# Reshaping a nanobody against a viral tail fiber protein

A single methionine lies among the strands of this binding site, in the company of leucines, isoleucines, tyrosines and several charged side chains. The target is a putative L-shaped tail fiber protein from a prokaryotic dsDNA virus, possibly just one domain of it, and the binder is a 120-residue nanobody. Every structure and outcome here comes from computational prediction, with nothing measured in a laboratory.

Target sequence: MSAGYYHFIIEQGATFRHTLTLKDSAGSLVNLTGYTGAEMDLRKNQDDSSEVLTLTTGNSRITLGGSAGTVILEISATDTASLTVGDGVYDLELTDANSKIYRIMEGTYSVRGNTSR

Starting nanobody: QVQLQESGGGLVQAGGSLRLSCAASGRTSDITIMAWFRQTPGKEREFVAAIVRRGGFLLYADSVKGRLTISRGNAKNTVSLQMNVLKPDDTAVYYCAAVSREGSRRSDYWGQGTQVTVSS

Numbering runs sequentially along each chain and follows no antibody scheme. In the starting model, the nanobody's CDR2 loop and the framework just after it pair backbone to backbone with the target at Thr21, Lys23 and Ser25, while CDR3 arginines form salt bridges with target Glu106.

Each candidate carries one or more replacements in the nanobody and is compared with the parent, the best design up to that point.

## 1. Arg54Ser

Arg54Ser, in CDR2, is predicted to be tolerated, with no clear gain or loss. The arginine lies against target Tyr102, whereas the short serine only grazes Ile101, Tyr102 and Arg103 of the target, and a few contacts elsewhere disappear. The long side chain seems dispensable, but the parent stays.

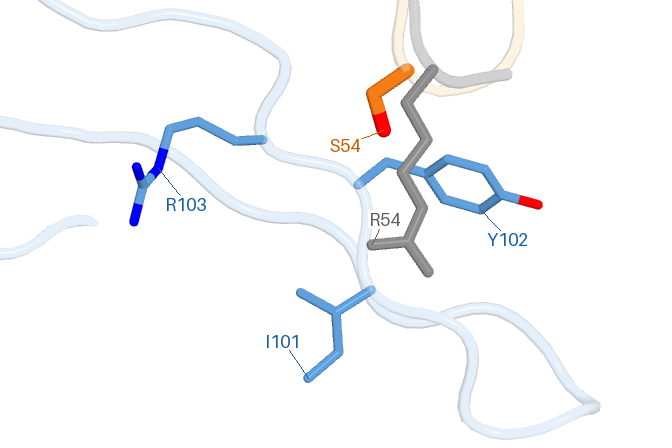
Arg54Ser beside target Ile101, Tyr102 and Arg103, with the old side chain gray, the new one orange and target residues blue. Throughout, dashed lines are the polar contacts of just the one model drawn; the text goes by what most predictions agree on, which may be fewer bonds.

## 2. Ile33Leu

This CDR1 replacement is predicted to destabilize the complex. Ile33 rests against target Tyr5 and Glu106, and with leucine the model finds no reliable binding arrangement. The two residues are equal in size, so isoleucine's branch close to the backbone may be what suits this spot.

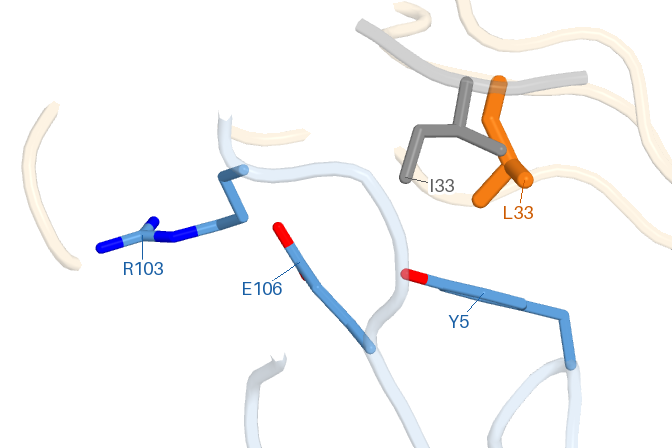
Ile33Leu near target Tyr5, Arg103 and Glu106.

## 3. Arg54Ser and Leu58Tyr

Together, these CDR2 replacements are predicted to stabilize the complex, and the candidate becomes the parent. Ser54 gives up arginine's contact with target Tyr102 and hydrogen-bonds to the backbone of target Arg103. Tyr58 keeps leucine's backbone bond to target Lys23 and its contacts with target Lys23, Asp24 and Ser25.

Since serine alone made little difference, the gain probably needs the tyrosine, alone or in partnership. Its broad ring and hydroxyl may suit this polar stretch.

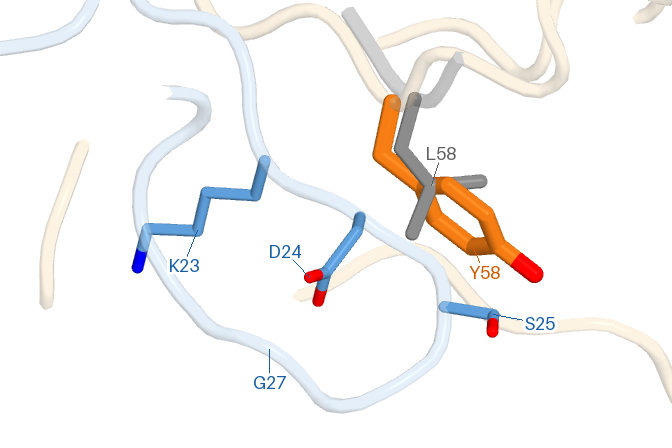
Leu58Tyr alongside target Lys23, Asp24 and Ser25.

## 4. Leu59Ser

Leu59Ser, also in CDR2, is predicted to be severely damaging. The parent's leucine nestles against target Leu22 and Ile104, while the candidate cannot be placed with confidence. A small polar side chain probably leaves this hydrophobic patch poorly covered.

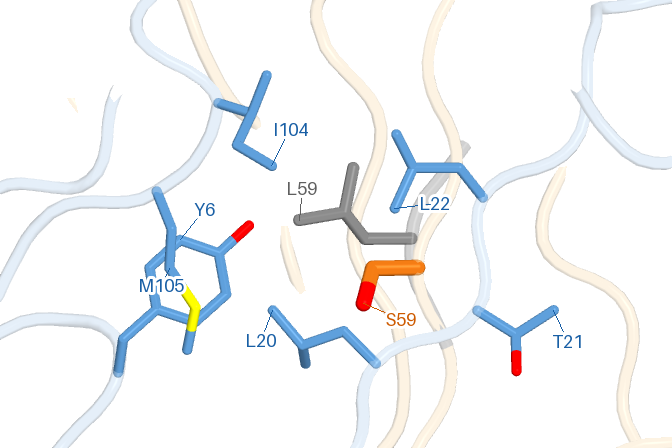
Leu59Ser overlaid on the parent's pose, near target Leu20, Leu22, Ile104 and Met105.

## 5. Phe57Tyr, Arg106Gln and Asp108Asn

A large destabilization is predicted for this trio, which yields no dependable model of the complex. In the parent, CDR2's Phe57 sits among target Leu22, Val30, Tyr102 and Ile104. In CDR3, Arg106 touches target Glu106 and Gly107, and Asp108 touches target Gly4. Adding a hydroxyl in a largely nonpolar pocket could be costly, but so could removing the two charges.

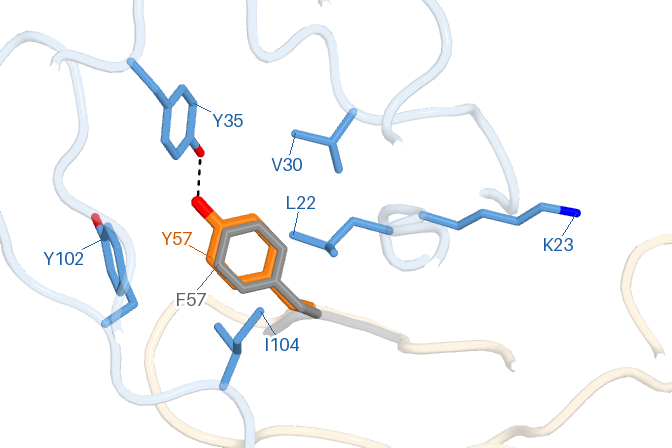
Phe57Tyr among target Leu22, Val30, Tyr102 and Ile104.

## 6. Val99Pro

Proline in place of CDR3's Val99 is predicted to destabilize the complex sharply. Valine contacts target Tyr5 and Glu106, and without it the docking becomes uncertain. Proline restricts the backbone and lacks an amide hydrogen, so it may distort the base of the loop.

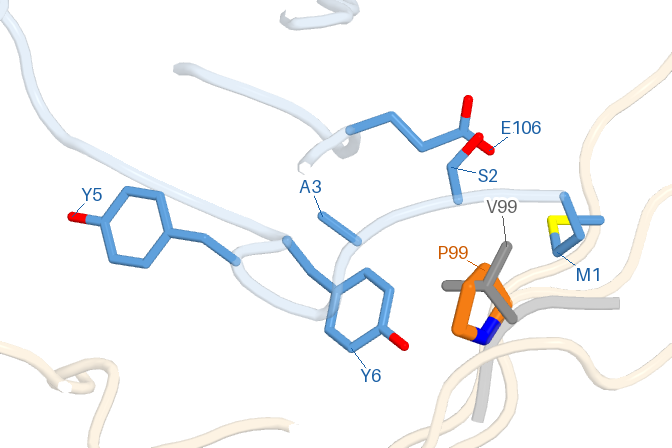
Val99Pro near target Tyr5, Tyr6 and Glu106.

## 7. Phe57Met, Tyr58Glu and Ser104Thr

This combination is predicted to be highly damaging, and no convincing arrangement emerges. CDR2 loses both the ring in the pocket by target Leu22 and the ring lying over target Lys23 to Ser25. The new glutamate might also be repelled by target Asp24. CDR3's Ser104 only brushes target Gln46, making it a less obvious cause, though none of the replacements is isolated.

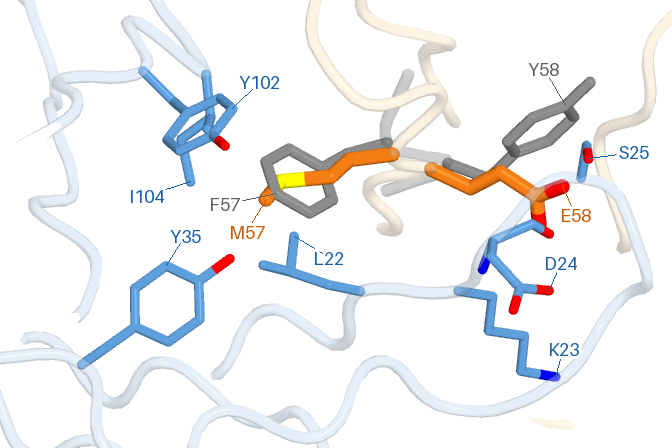
Tyr58Glu and Phe57Met near target Leu22, Lys23, Asp24, Ser25 and Ile104.

## 8. Gly55Arg, Phe57Tyr and Tyr58His

These three CDR2 replacements are predicted to weaken the complex greatly, leaving its geometry unresolved. Gly55, which just reaches target Tyr102, acquires a long charged side chain. Position 57 gains a hydroxyl in its hydrophobic pocket, and a smaller ring replaces the tyrosine beside target Asp24. Phe57Tyr has now appeared in two setbacks, but always with other changes that could be responsible.

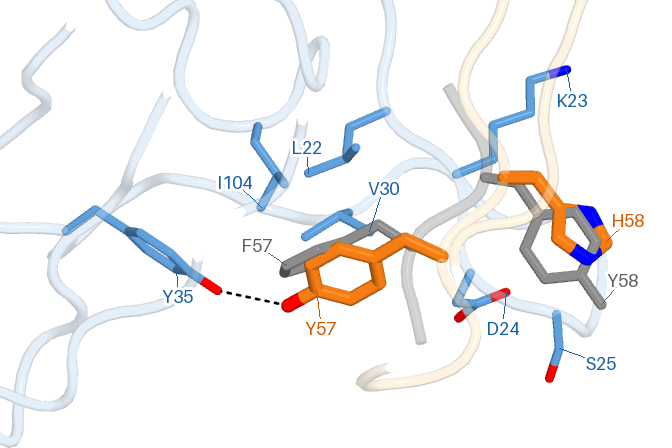
Phe57Tyr and Tyr58His near target Leu22, Lys23, Asp24, Val30 and Ile104.

## 9. Tyr58Gly

On its own, Tyr58Gly is predicted to be very damaging. Glycine could in principle keep the backbone bond to target Lys23, yet the model no longer settles on a binding mode. The side chain's coverage of target Lys23 to Ser25 may be needed, or glycine's flexibility may loosen the paired strand.

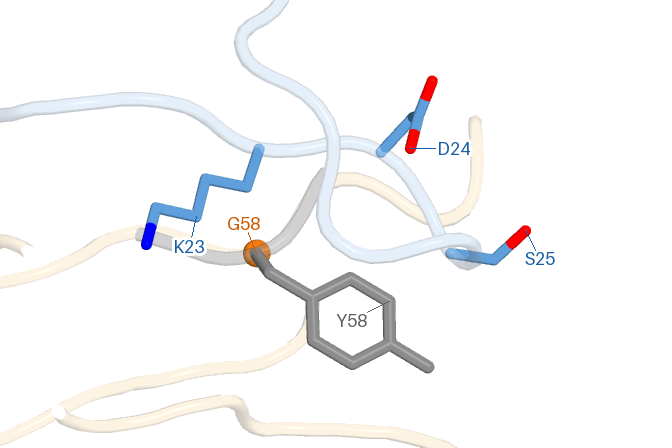
Tyr58Gly opposite target Lys23, Asp24 and Ser25.

## 10. Gly55Glu

The prediction for Gly55Glu is a strongly destabilized complex, with no trustworthy placement of the nanobody. The glycine's faint contact with target Tyr102 does not explain so large an effect. The CDR2 turn may need a backbone shape that glycine adopts easily, which would also fit the earlier result with arginine here.

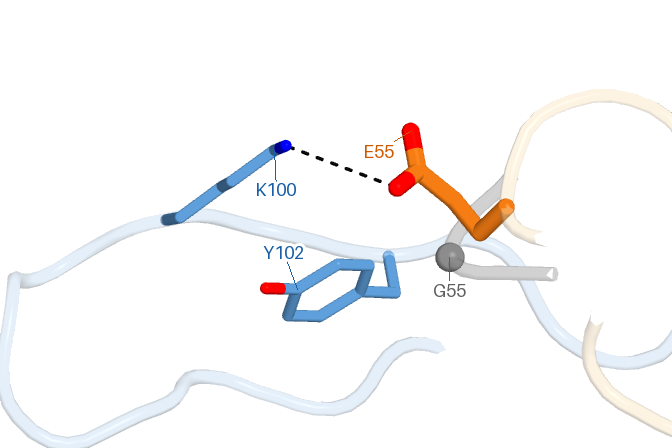
Gly55Glu near target Lys100 and Tyr102.

## 11. Ala50Phe and Ala97Phe

Exchanging both alanines for phenylalanine is predicted to do heavy damage. Ala50, in CDR2, scarcely meets target Tyr5, and Ala97, at the start of CDR3, has no lasting target contact. The candidate has no well-defined docking, perhaps because one or both rings crowd the interface or the nanobody's own fold.

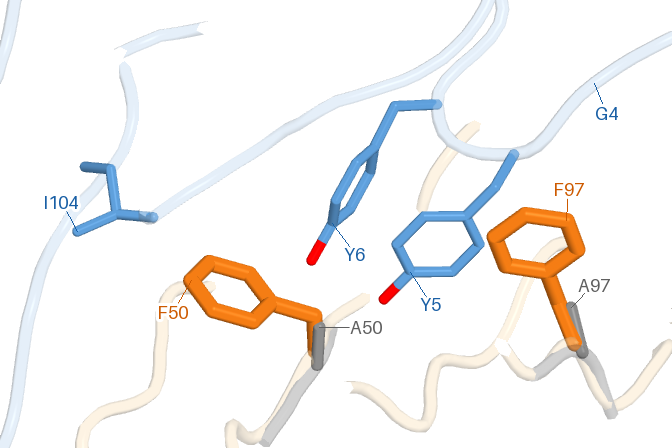
Ala50Phe and Ala97Phe overlaid on the parent's pose, near target Gly4, Tyr5, Tyr6 and Ile104.

## 12. Ile33Leu and Ala35Lys

This CDR1 pair is predicted to destabilize the complex substantially. Both original residues touch target Tyr5 in the parent, and the candidate's position on the target is uncertain. Ile33Leu was already unfavorable alone, so the result says little about the lysine itself.

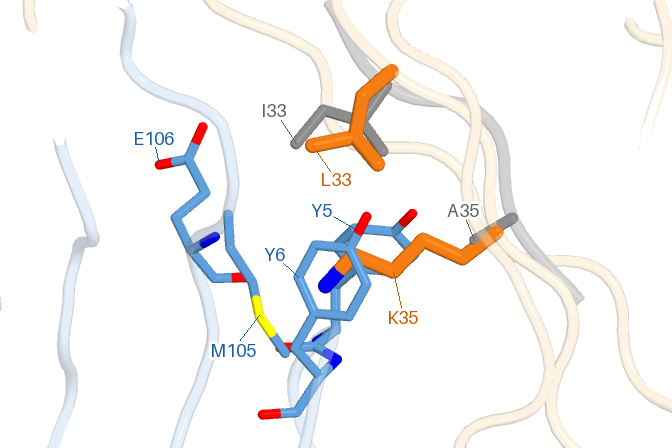
Ile33Leu and Ala35Lys overlaid on the parent's pose, near target Tyr5, Tyr6, Met105 and Glu106.

## 13. Leu59Phe and Ser104Leu

These replacements are predicted to be strongly damaging, and they give no reliable complex. Phenylalanine keeps position 59 hydrophobic, but its rigid ring may not fit where leucine meets target Leu22 and Ile104. The other change puts a nonpolar side chain near the polar target Gln46, so the cause remains ambiguous.

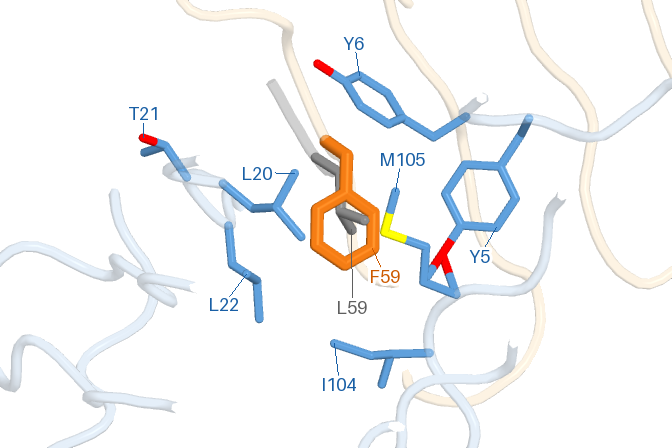
Leu59Phe facing target Leu20, Leu22, Ile104 and Met105.

## 14. Leu59Ile, Arg105Lys and Asp108Glu

This set is predicted to be advantageous, and all three replacements pass into the new parent. Ile59 retains the contacts with target Leu22 and Ile104 and adds target Leu20. In CDR3, Glu108 still touches target Gly4, now hydrogen-bonds to its backbone, and also reaches target Ala3. Position 105 makes no persistent target contact as either arginine or lysine, and the nanobody's Arg106 loses touch with target Gly107.

Fuller hydrophobic packing and glutamate's longer reach are both plausible contributors, and their shares cannot be separated.

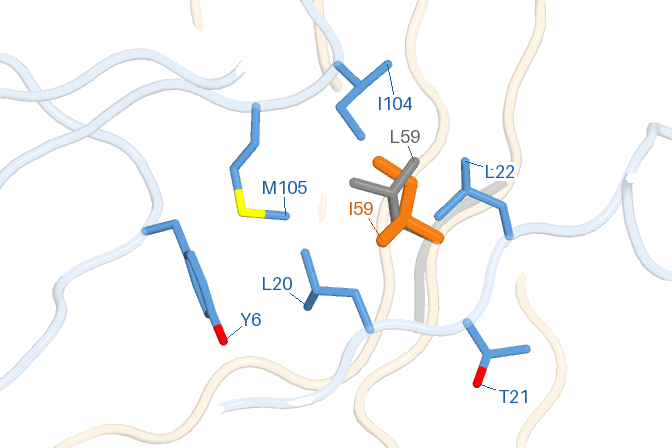
Leu59Ile among target Leu20, Leu22, Ile104 and Met105.

## 15. Ser104Asn and Arg106Gln

Destabilization is predicted for this CDR3 pair. In the current parent, Ser104 makes a backbone hydrogen bond to target Gln46, which asparagine only skims. Gln106 stays against target Glu106 but, being neutral, cannot keep arginine's salt bridge. Either lost polar interaction could account for the decline.

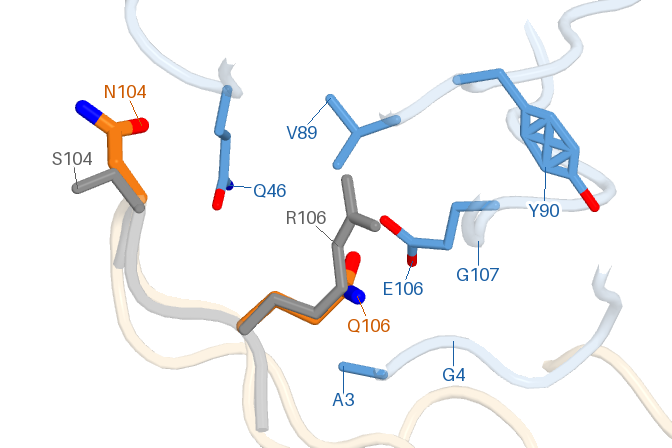
Arg106Gln and Ser104Asn near target Gln46, Glu106 and Gly107.

## 16. Ala35Lys

Introduced alone, Ala35Lys is predicted to stabilize the complex greatly, and this candidate becomes the parent. The alanine has no consistent target contact in the outgoing parent. Lysine extends along target Met105 and hydrogen-bonds to the backbone of target Glu106, a good match for a hydrocarbon stem with a polar tip.

The neighbors adjust as well. Nanobody Ile33 moves from target Tyr5 to Met105, and framework Phe37 and Phe47 trade target Tyr6 for His7. The contrast with candidate 12 may reflect Ile33Leu there, the replacements inherited since, or both.

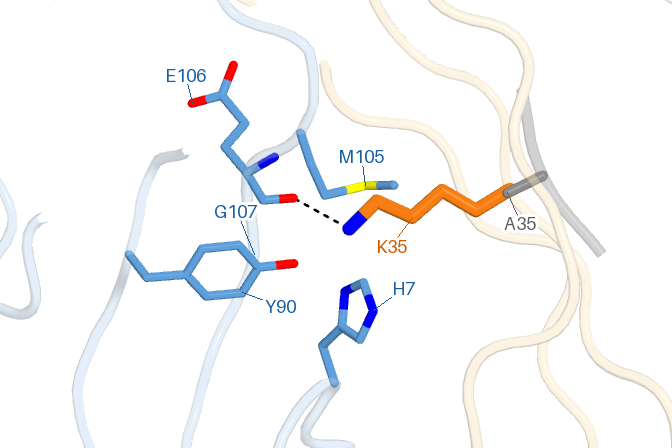
Ala35Lys beside target His7, Met105 and Glu106.

## 17. Asp30Asn, Ile59Leu and Val99Glu

Together these are predicted to be severely damaging, with no credible docking. CDR1's Asp30 has no stable target contact to lose, whereas Ile59 touches target Leu20, Leu22, Ile104 and Met105. Val99 lies against target Glu106, so glutamate there could bring like charges together. That repulsion is a reasonable suspect, although it is not tested separately.

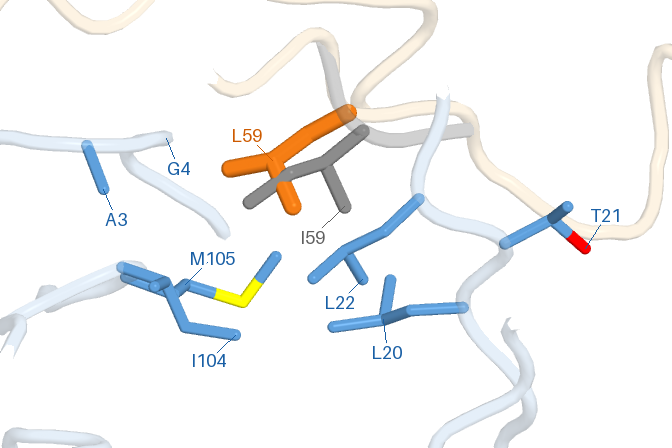
Ile59Leu near target Leu20, Leu22, Ile104 and Met105.

## 18. Lys35Ala and Ile59Leu

Reverting both positions is predicted to destabilize the complex by a wide margin. Ala35 loses lysine's contact with target Met105 and its bond to the target Glu106 backbone. Leu59 keeps target Leu22, Ile104 and Met105 but no longer reaches Leu20.

Nanobody Phe37 and Phe47 return from target His7 to Tyr6, and Ile33 leaves target Met105. This largely mirrors candidate 16, suggesting that the lysine organizes the surrounding interface, though the change at 59 may add to the loss.

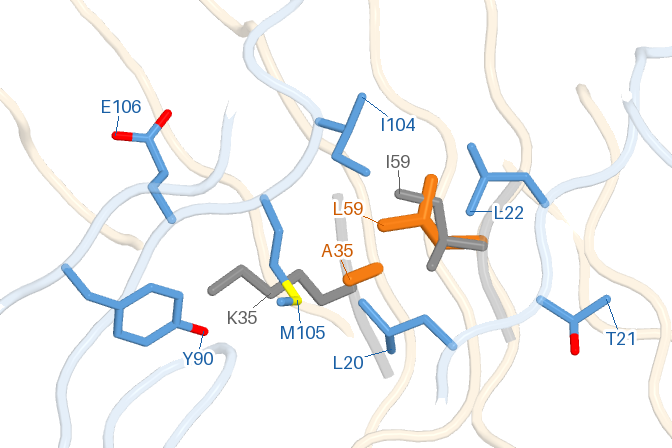
Ile59Leu and Lys35Ala near target Leu20, Leu22, Met105 and Glu106.

## 19. Ala50Pro, Phe57Leu and Val99Thr

This candidate is predicted to be much less stable as a complex, and its binding mode is unclear. Proline could strain the strand where Ala50 now touches target Met105. Leucine offers less surface than Phe57 to the pocket between target Leu22 and Tyr102, and threonine makes the contact with target Glu106 more polar. Any of these could contribute.

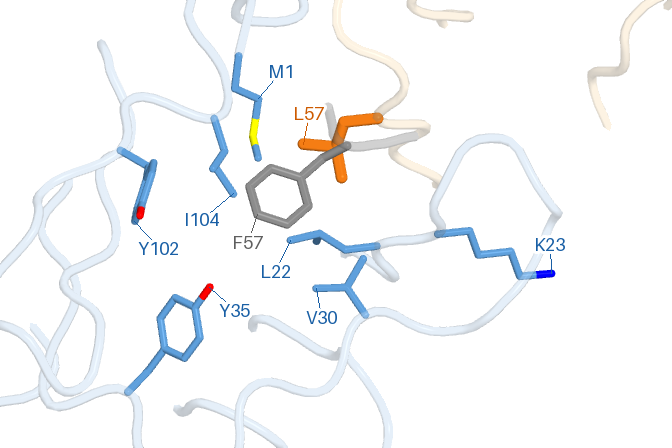
Phe57Leu among target Leu22, Val30, Tyr102 and Ile104.

## The resulting design

The best design overall is candidate 16, which carries Ala35Lys, Arg54Ser, Leu58Tyr, Leu59Ile, Arg105Lys and Asp108Glu. Its interface is modelled with confidence, and it is predicted to form a far more stable complex than the starting nanobody.

Final nanobody: QVQLQESGGGLVQAGGSLRLSCAASGRTSDITIMKWFRQTPGKEREFVAAIVRSGGFYIYADSVKGRLTISRGNAKNTVSLQMNVLKPDDTAVYYCAAVSREGSKRSEYWGQGTQVTVSS

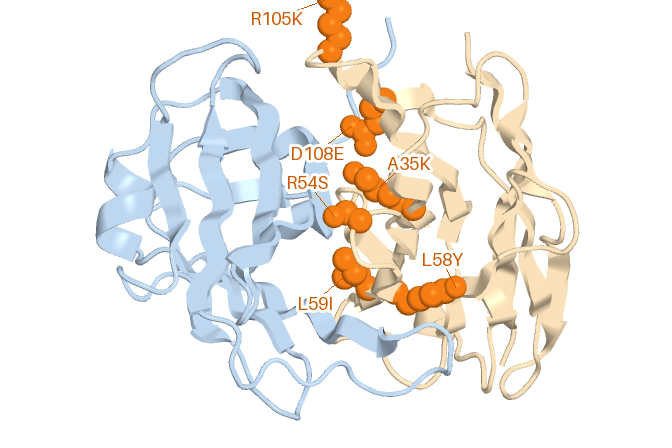
The whole final complex, with the target pale blue, the binder pale orange and side chains that differ from the start shown as orange spheres.

## What this target wants from a binder

The predictions favor a binder that covers the hydrophobic surface around target Leu20, Leu22, Ile104 and Met105. Nanobody Phe57 and Ile59 supply aromatic and medium-sized aliphatic side chains there, while Ile33, Phe47 and Ala50 gather around the methionine. The clearest single gain comes from Lys35, long enough to lie along target Met105 and bond to the backbone just beyond it.

They also favor backbone pairing, which joins nanobody Tyr58, Tyr60 and Asp62 to target Lys23, Thr21 and Thr19, with a substantial side chain such as tyrosine at 58. A small serine suffices at 54, where it bonds to the target Arg103 backbone. Complementary charges complete the modelled interface, with nanobody Arg101 and Arg106 near target Glu106, and nanobody Glu44 paired with target Arg112.

The single replacements to avoid, by these predictions, are leucine at 33, glutamate at 55, glycine at 58, serine at 59 and proline at 99. Changes to Phe57, bulky rings at 50, 59 or 97, an acid at 99 and loss of the charge at 106 also look unfavorable, but that evidence comes only from candidates with several replacements.